Mutating a minibinder against a Providencia winged helix-turn-helix protein

The target, a winged helix-turn-helix domain-containing protein from Providencia, or possibly one domain of it: MSKIQQVIFDDTILYDKESAKIINLLNTNEVATLTVPANECLSIVLKNSPEVTTQKQLFHEVWEAHGIPINSNTFYQNISIIRKAFKQLGYTPDVLITIPRRGIVISKNIDIKKVKNHHLSEKNHWQLSKNH

The starting binder, 74 residues long: EEEEEEEEEERELERFRANAGQQYLFYRAQYQRLRRQGAPESDIKYFEALWREALRLFYQYERELREVRRRMRQ

Predicted complex (target, then binder):
């Protein structure tokens, strides 16, 4: 499946899509939780990175597909939520860059590593036990 | 220049607080409608999460707004 599960920013911040959490890897007690729409926005922008994600795509996928009308005020509120979550954890670079008339992209000054979701739904091979 | 930044922050927080309040009312109404209609549980839970988030955000923005206004009075 092509969906994003986890992303590490500059080896210091872990984003987990499934839980909607951003975690400071240098102090794991510091956690921020994103709203549902902000989490969806961030995951889509990350999936498309380094390509710009259009505002039209975000409006459609995050709101209109669920039957929810969207306006600019609500959109920028959720962009602000994402930015504040990173700042809360002491991450000072701006994660998201708004490109006028085009959309949103992850800042190219940030090192992004896309990983599998580390949360524990690993399939284990089930096998008849012969140990013990 | 710091005064101008704080005034702009105040206006932004006022907009976000108002927007969160409108979101709360809208999402809660949709949640109640879906429950009355016997909609799928996943749709009901989705709108429940949205109105609970909107309410939390409303009070978060209210607290931040009070903090900004307190700084502006100093």
């Amino acid at each position: 499946m092509s969906k994003i599960q986890q992303v590490i920013f500059d080896d210091t911040i872990l984003y987990d899509k499934e839980s909607a959490k951003i975690i400071n890897l240098l102090n794991t007690n510091e956690v921020a939780t994103l709203t549902v729409p902000a989490n969806e926005c961030l995951s889509i922008v990350l999936k498309n990175s380094p390509e710009v994600t259009t505002q039209k795509q975000l409006f459609h996928e995050v709101w209109e597909a669920h039957g929810i009308p969207i306006n600019s005020n609500t959109f920028y509120q959720n962009i602000s939520i994402i930015r504040k979550a990173f700042k809360q954890l002491g991450y000072t670079p701006d994660v998201l860059i708004t490109i006028p008339r085009r959309g949103i992209v992850i800042s190219k000054n940030i090192d992004i590593k896309k990983v599998k979701n580390h949360h524990l739904s690993e399939k284990n091979h089930w096998q008849l036990s012969k140990n013990h | 220049e710091e005064e101008e930044e704080e005034e702009e922050e105040e206006r932004e927080l006022e907009r976000f607080r108002a927007n969160a309040g409108q979101q709360y009312l809208f999402y809660r109404a949709q949640y109640q409608r879906l429950r009355r209609q016997g909609a799928p549980e996943s749709d009901i839970k989705y709108f429940e999460a949205l109105w609970r988030e909107a309410l939390r955000l409303f009070y978060q923005y209210e607290r931040e707004l009070r903090e900004v206004r307190r700084r502006m009075r100093q």

The site includes the target's helical residues V36, P37, H66, N73, T74, Y76, Q77, S80, I81 and K84, with T35, I68 and P69 in loops. The binder meets it with two helices. In helix 1, F16 lies against target Y76, Q77 and S80, N19 and Q23 hydrogen-bond to T74 and Q77, and F26 and Y27 cover P69 and I68. Helix 2 stretches from Y46, beside target V36 and H66, to E64, which pairs with target K84.

All structures here are computer models, and all binding outcomes are predictions drawn from them, not measurements. Each variant is built on the working design, the best so far, and compared with it.

The predicted effect of E53->R and Y61->R on binding is strongly negative. In helix 2, E53 rests on target T35 and V36 and hydrogen-bonds to the V36 backbone, while Y61 leans on target Q77. With two long, positive side chains in their place, the binder finds no reliable pose, so neither mutation can be singled out.

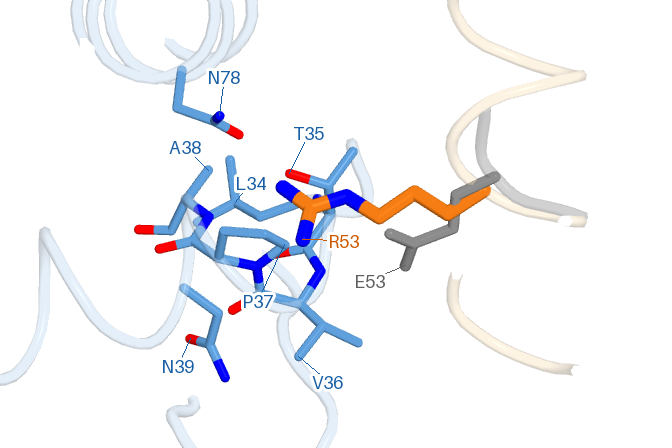
E53->R, overlaid on the earlier pose near target T35, V36 and P37, with the old side chain gray, the new one orange and target residues blue. The close-ups each come from a single predicted structure, whose polar contacts are dashed; the text goes by what most predictions agree on, which may be fewer bonds.

Binding after A20->S and E41->Q is predicted to improve. In helix 1, A20 only grazes target Q77, whereas serine adds a small hydroxyl that hydrogen-bonds to it. Binder Y61 gains a hydrogen bond to Q77 too. Position 41 has no lasting contact either way, so serine is the likelier contributor, though it is not tested alone. Both mutations enter the working design.

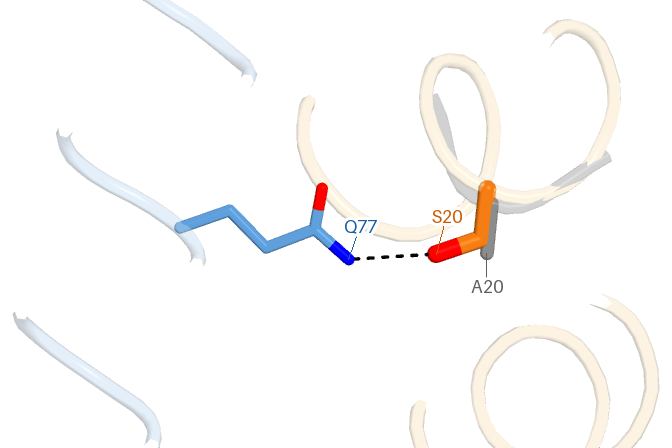
A20->S beside target Q77.

For modeled binding, Q22->A and E53->Q are inconsequential. Position 22 stays clear of the target. Q53 loses glutamate's packing against target V36 but keeps the backbone hydrogen bond and the contact with T35, suggesting that the charge is dispensable. Neither mutation is kept.

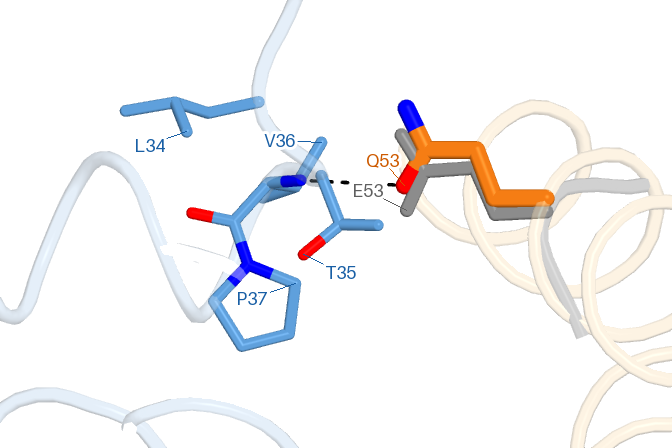
E53->Q with target residues L34 to P37.

With Q23->M and E53->Q, the binder is predicted to underperform the working design. Q53 behaves as before, but M23 only brushes target T74, where glutamine makes a hydrogen bond. Methionine has similar reach without the amide, and since E53->Q appeared harmless in the previous variant, that loss is the probable cause.

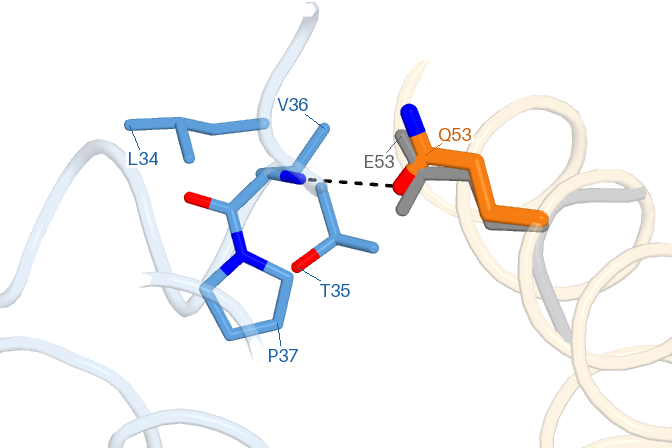
E53->Q near target T35 and V36.

The computed effect of F47->L and Y61->N on binding is negative. In helix 2, L47 loses phenylalanine's contact with target I68, and N61 scarcely reaches Q77, which tyrosine both packs against and hydrogen-bonds to. Binder L50 also leaves target V36. Binder N19 and Y46 pick up target N73 and I68, respectively, but apparently cannot make up for the two lost rings.

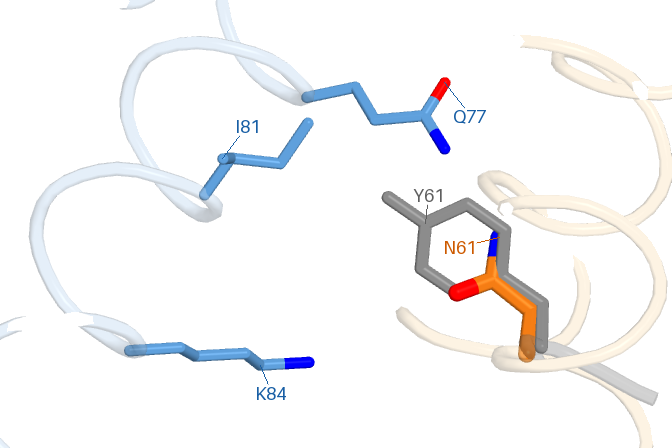
Y61->N with target Q77, I81 and K84.

Binding after A18->P and E53->Q is expected to improve. Q53 again holds target T35 and the V36 backbone, and position 18 has no steady contact before or after. The gains lie elsewhere in helix 1: E12 forms a hydrogen bond to target S80 and a salt bridge with K84, and N19 settles against N73. Proline can bend a helix and may reposition these residues, but that is an inference. Both mutations join the working design.

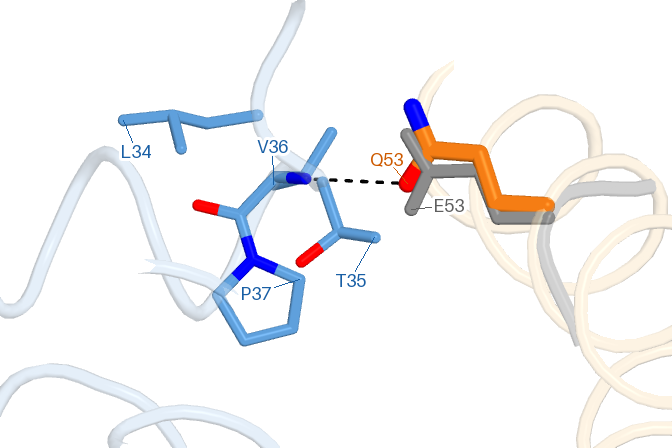
E53->Q against target L34, T35, V36 and P37.

For predicted binding, L13->Y and Q23->M are very harmful. In helix 1, L13 just skims target K84, while Q23 hydrogen-bonds to T74 and Q77. The variant has no dependable pose. An earlier M23 variant retained one, so the bulky tyrosine may add to the damage.

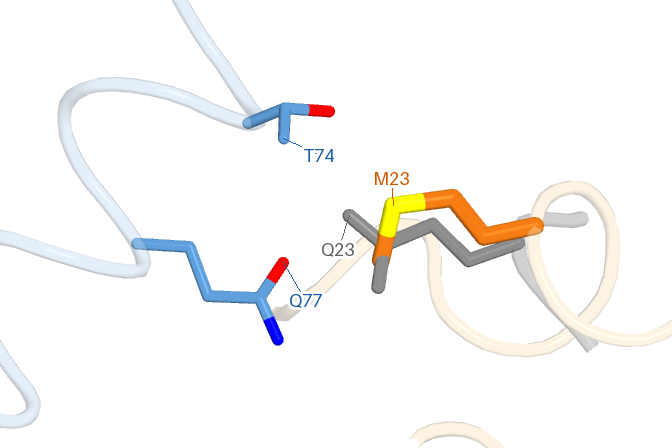
Q23->M, overlaid on the earlier pose beside target T74 and Q77.

Carrying Y27->F and S42->G, the binder is predicted to perform like the working design. F27 covers target I68 as tyrosine does, so the ring seems sufficient without its hydroxyl. Position 42 makes no sustained contact as either residue. The working design is unchanged.

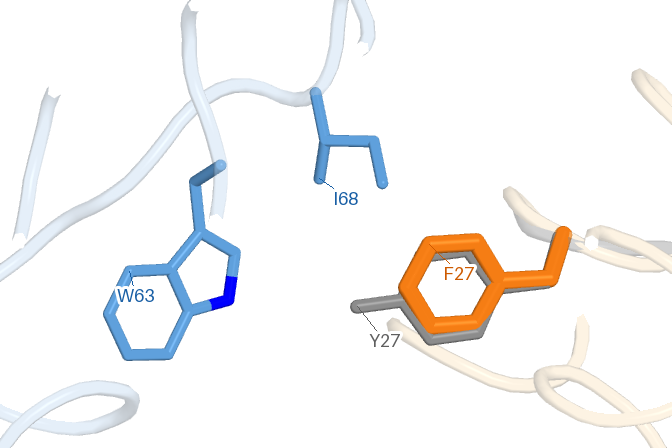
Y27->F with target W63 and I68.

The modeled effect of E12->N and S20->N on binding is strongly negative. Shorter and uncharged, N12 loses both target S80 and K84. N20 still hydrogen-bonds to target Q77, but binder N19 and Q23 lose their bonds to T74, and Y61 stops packing on Q77. Binder L57 gains target T35, yet the polar network is weakened, perhaps by crowding at position 20 as well as the lost salt bridge.

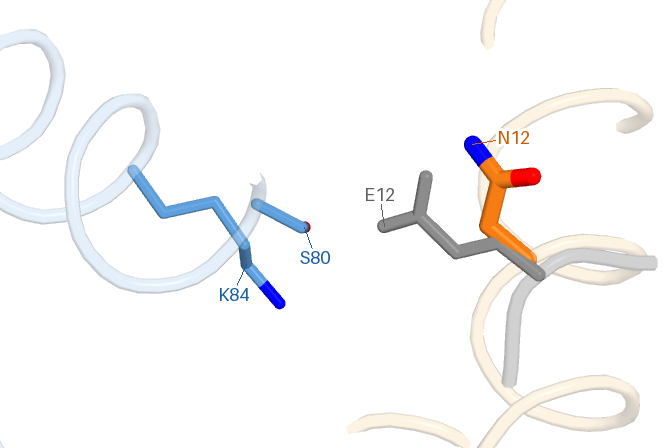
E12->N near target S80 and K84.

Binding after F47->Y and L57->M is predicted to fall sharply. These helix 2 positions supply hydrophobic contacts, F47 to target I68 and L57 to I81. Both mutations look conservative, yet no credible pose emerges. An added hydroxyl or a longer chain may fit poorly, but there are no new contacts to settle the question.

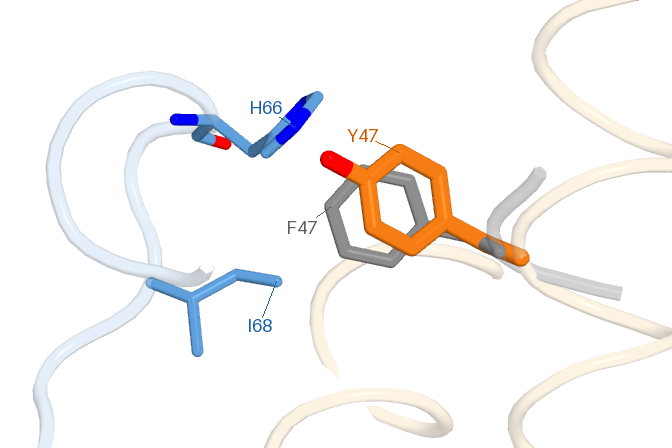
F47->Y, overlaid on the earlier pose near target H66 and I68.

For computed binding, E12->M and Q23->M are harmful. M12 only grazes target S80 and K84, M23 only grazes T74, and binder Y61 loses its hydrogen bond to Q77. Both methionines remain near the target, but their length evidently cannot replace a carboxylate and an amide.

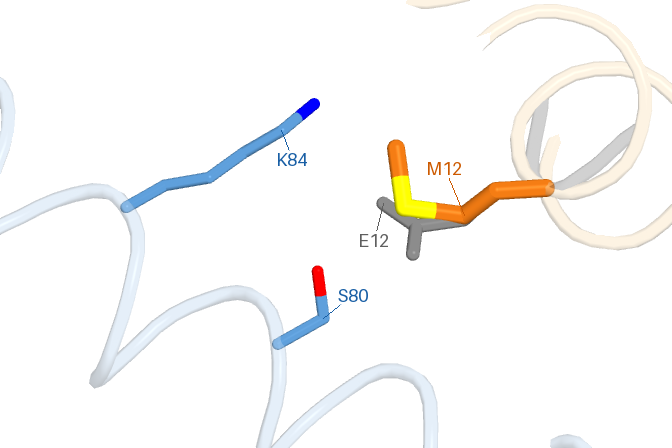
E12->M beside target S80 and K84.

Given S20->Y and Q23->H, the binder is expected to fall far short of the working design. The original residues both hydrogen-bond to target Q77, and Q23 also to T74. The variant cannot be placed with confidence. Both replacements can form hydrogen bonds, but their rigid rings plausibly crowd this cluster.

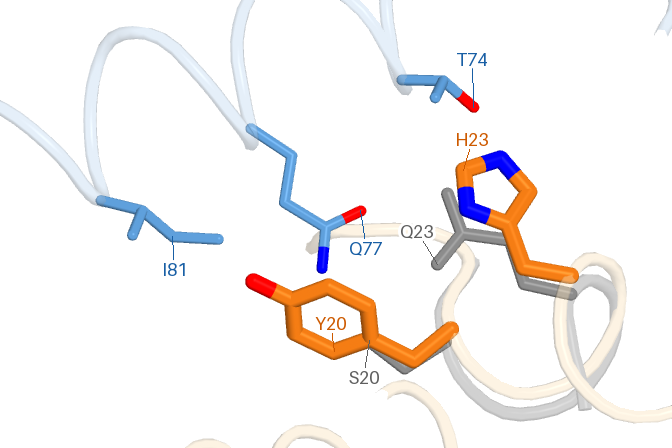
Q23->H and S20->Y, overlaid on the earlier pose with target T74, Q77 and I81.

The predicted effect of Y46->Q and A49->L on binding is strongly negative. In helix 2, Y46 lies against target V36 and H66, and A49 barely meets V36. The model yields no trustworthy pose. Losing a broad ring, adding bulk beside V36, or both could be responsible.

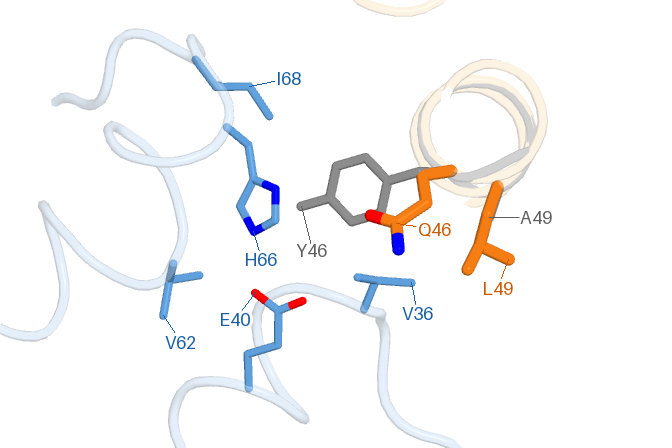
Y46->Q and A49->L, overlaid on the earlier pose near target V36, E40 and H66.

Binding after E12->D and F47->L is reduced in the model. D12 keeps the negative charge but loses target S80 and K84, suggesting that glutamate's extra carbon matters. L47 hardly reaches target I68. As in the earlier L47 variant, binder Y46 picks up I68 while L50 leaves V36, and here N19 also loses target N73.

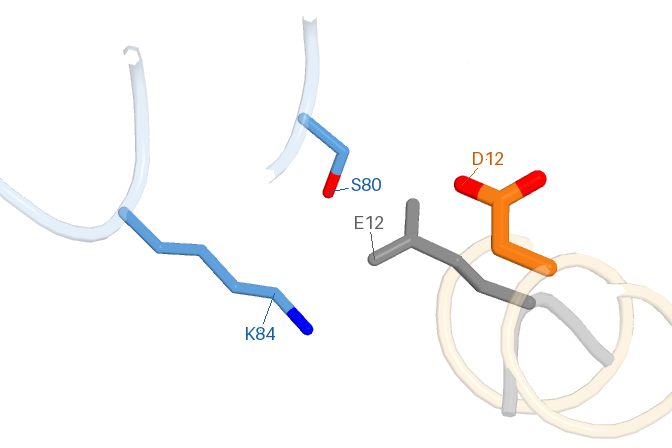
E12->D with target S80 and K84.

For predicted binding, Q53->N and Y61->F are very harmful. N53 preserves glutamine's contacts. F61 still packs on target Q77 but lacks the hydroxyl needed for a hydrogen bond. Binder L57 gains target T35, while E12 loses its salt bridge to K84 and N19 leaves N73. The missing hydroxyl may matter, or the shorter N53 may shift the binder.

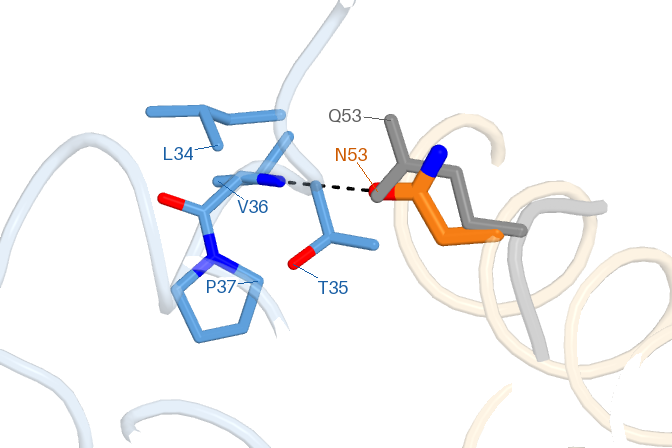
Q53->N beside target T35, V36 and P37.

With L13->Y and L50->W, the binder is predicted to perform far below the working design. L13 sits at the edge of target K84, and L50 nestles against V36 and P37, where tryptophan may be too large. No reliable pose is found, but the same was true of the other Y13 variant, so W50 cannot be blamed alone.

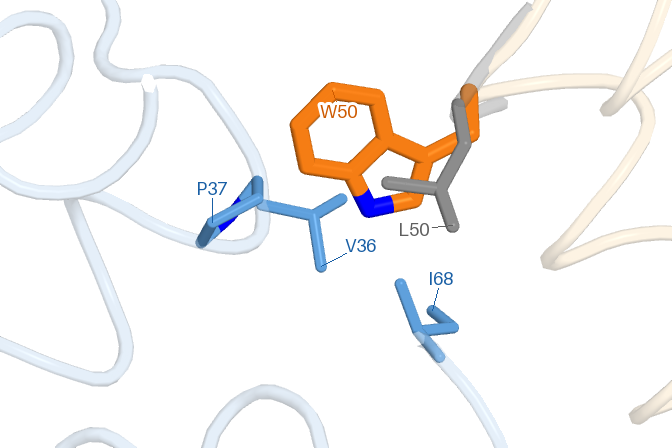
L50->W, overlaid on the earlier pose near target V36, P37 and I68.

The computed effect of F26->Y and F47->K on binding is strongly negative. Y26 keeps phenylalanine's contact with target P69, but K47 only brushes I68. Binder Y46 loses target H66, and N19 loses N73. Lysine is the likelier cause, since a flexible, charged chain is a poor partner for isoleucine.

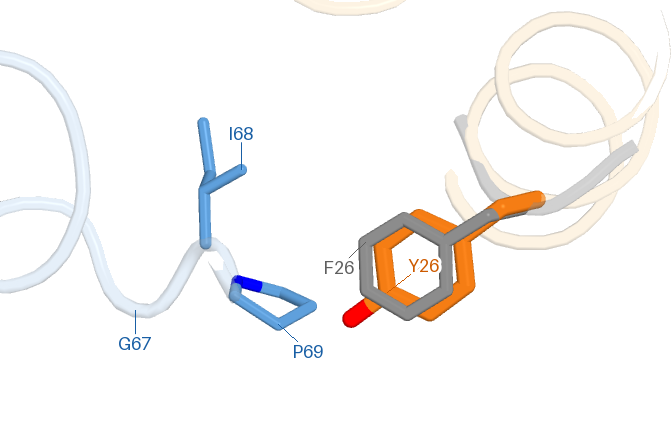
F26->Y with target G67, I68 and P69.

Binding after N19->L and Y46->H is predicted to drop steeply. L19 still touches target N73 but cannot make asparagine's hydrogen bonds to T74 and Q77. The smaller H46 loses target H66 and only skims V36 and I68. Binder F16 and L50 also lose target Y76 and V36, respectively, so both helices appear less well seated.

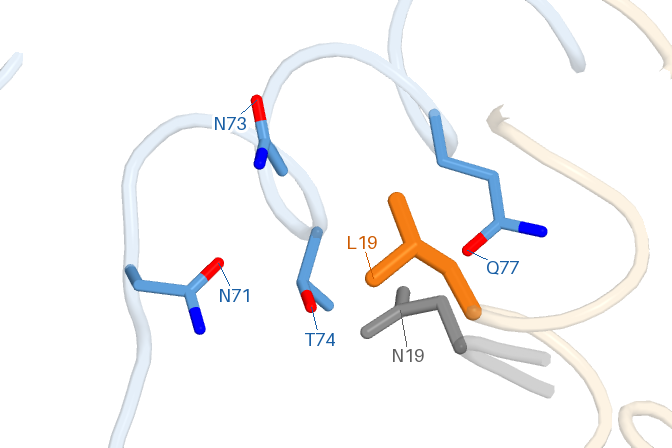
N19->L among target N71, N73, T74 and Q77.

The best design overall carries A18->P, A20->S, E41->Q and E53->Q. It is predicted to bind better than the start, and its interface is modeled with confidence.

Its sequence: EEEEEEEEEERELERFRPNSGQQYLFYRAQYQRLRRQGAPQSDIKYFEALWRQALRLFYQYERELREVRRRMRQ

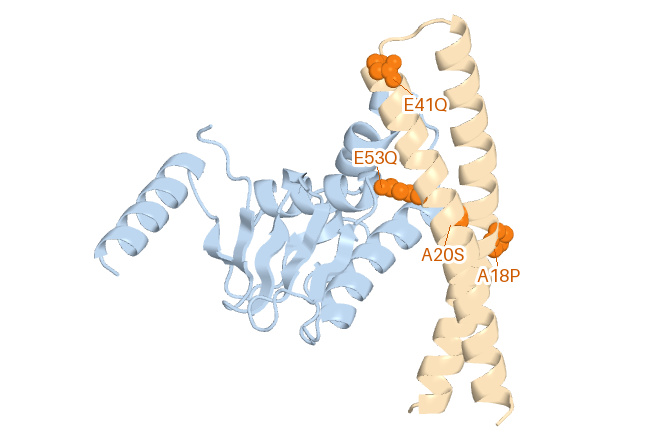
The whole final complex, with the target pale blue, the binder pale orange and side chains that differ from the start as orange spheres.

Around target T74 and Q77, the predictions favor a hydrogen-bonding cluster on the binder: amides at 19 and 23, a small serine at 20, and tyrosine at 61. Toward target S80 and K84, they favor glutamate at 12, apparently for both charge and reach. Binder position 53 accepts glutamate or glutamine against the target's V36 backbone. Proline at 18 accompanies a predicted gain without holding the target itself.

The favored packing comes from binder F47 and either tyrosine or phenylalanine at 27 on target I68, F26 on P69, Y46 on V36 and H66, L50 on V36 and P37, and L57 on I81. Binder F16 also packs against target Y76, Q77 and S80, though it is never mutated.

The predictions argue against replacing the binder's hydrogen-bonding groups with hydrophobic ones, shortening E12, giving up the rings at 46, 47 or 61, adding bulk at 13, 20, 49 or 50, and placing positive charges at 47, 53 or 61. Because the mutations come in pairs, each single-position preference remains an inference.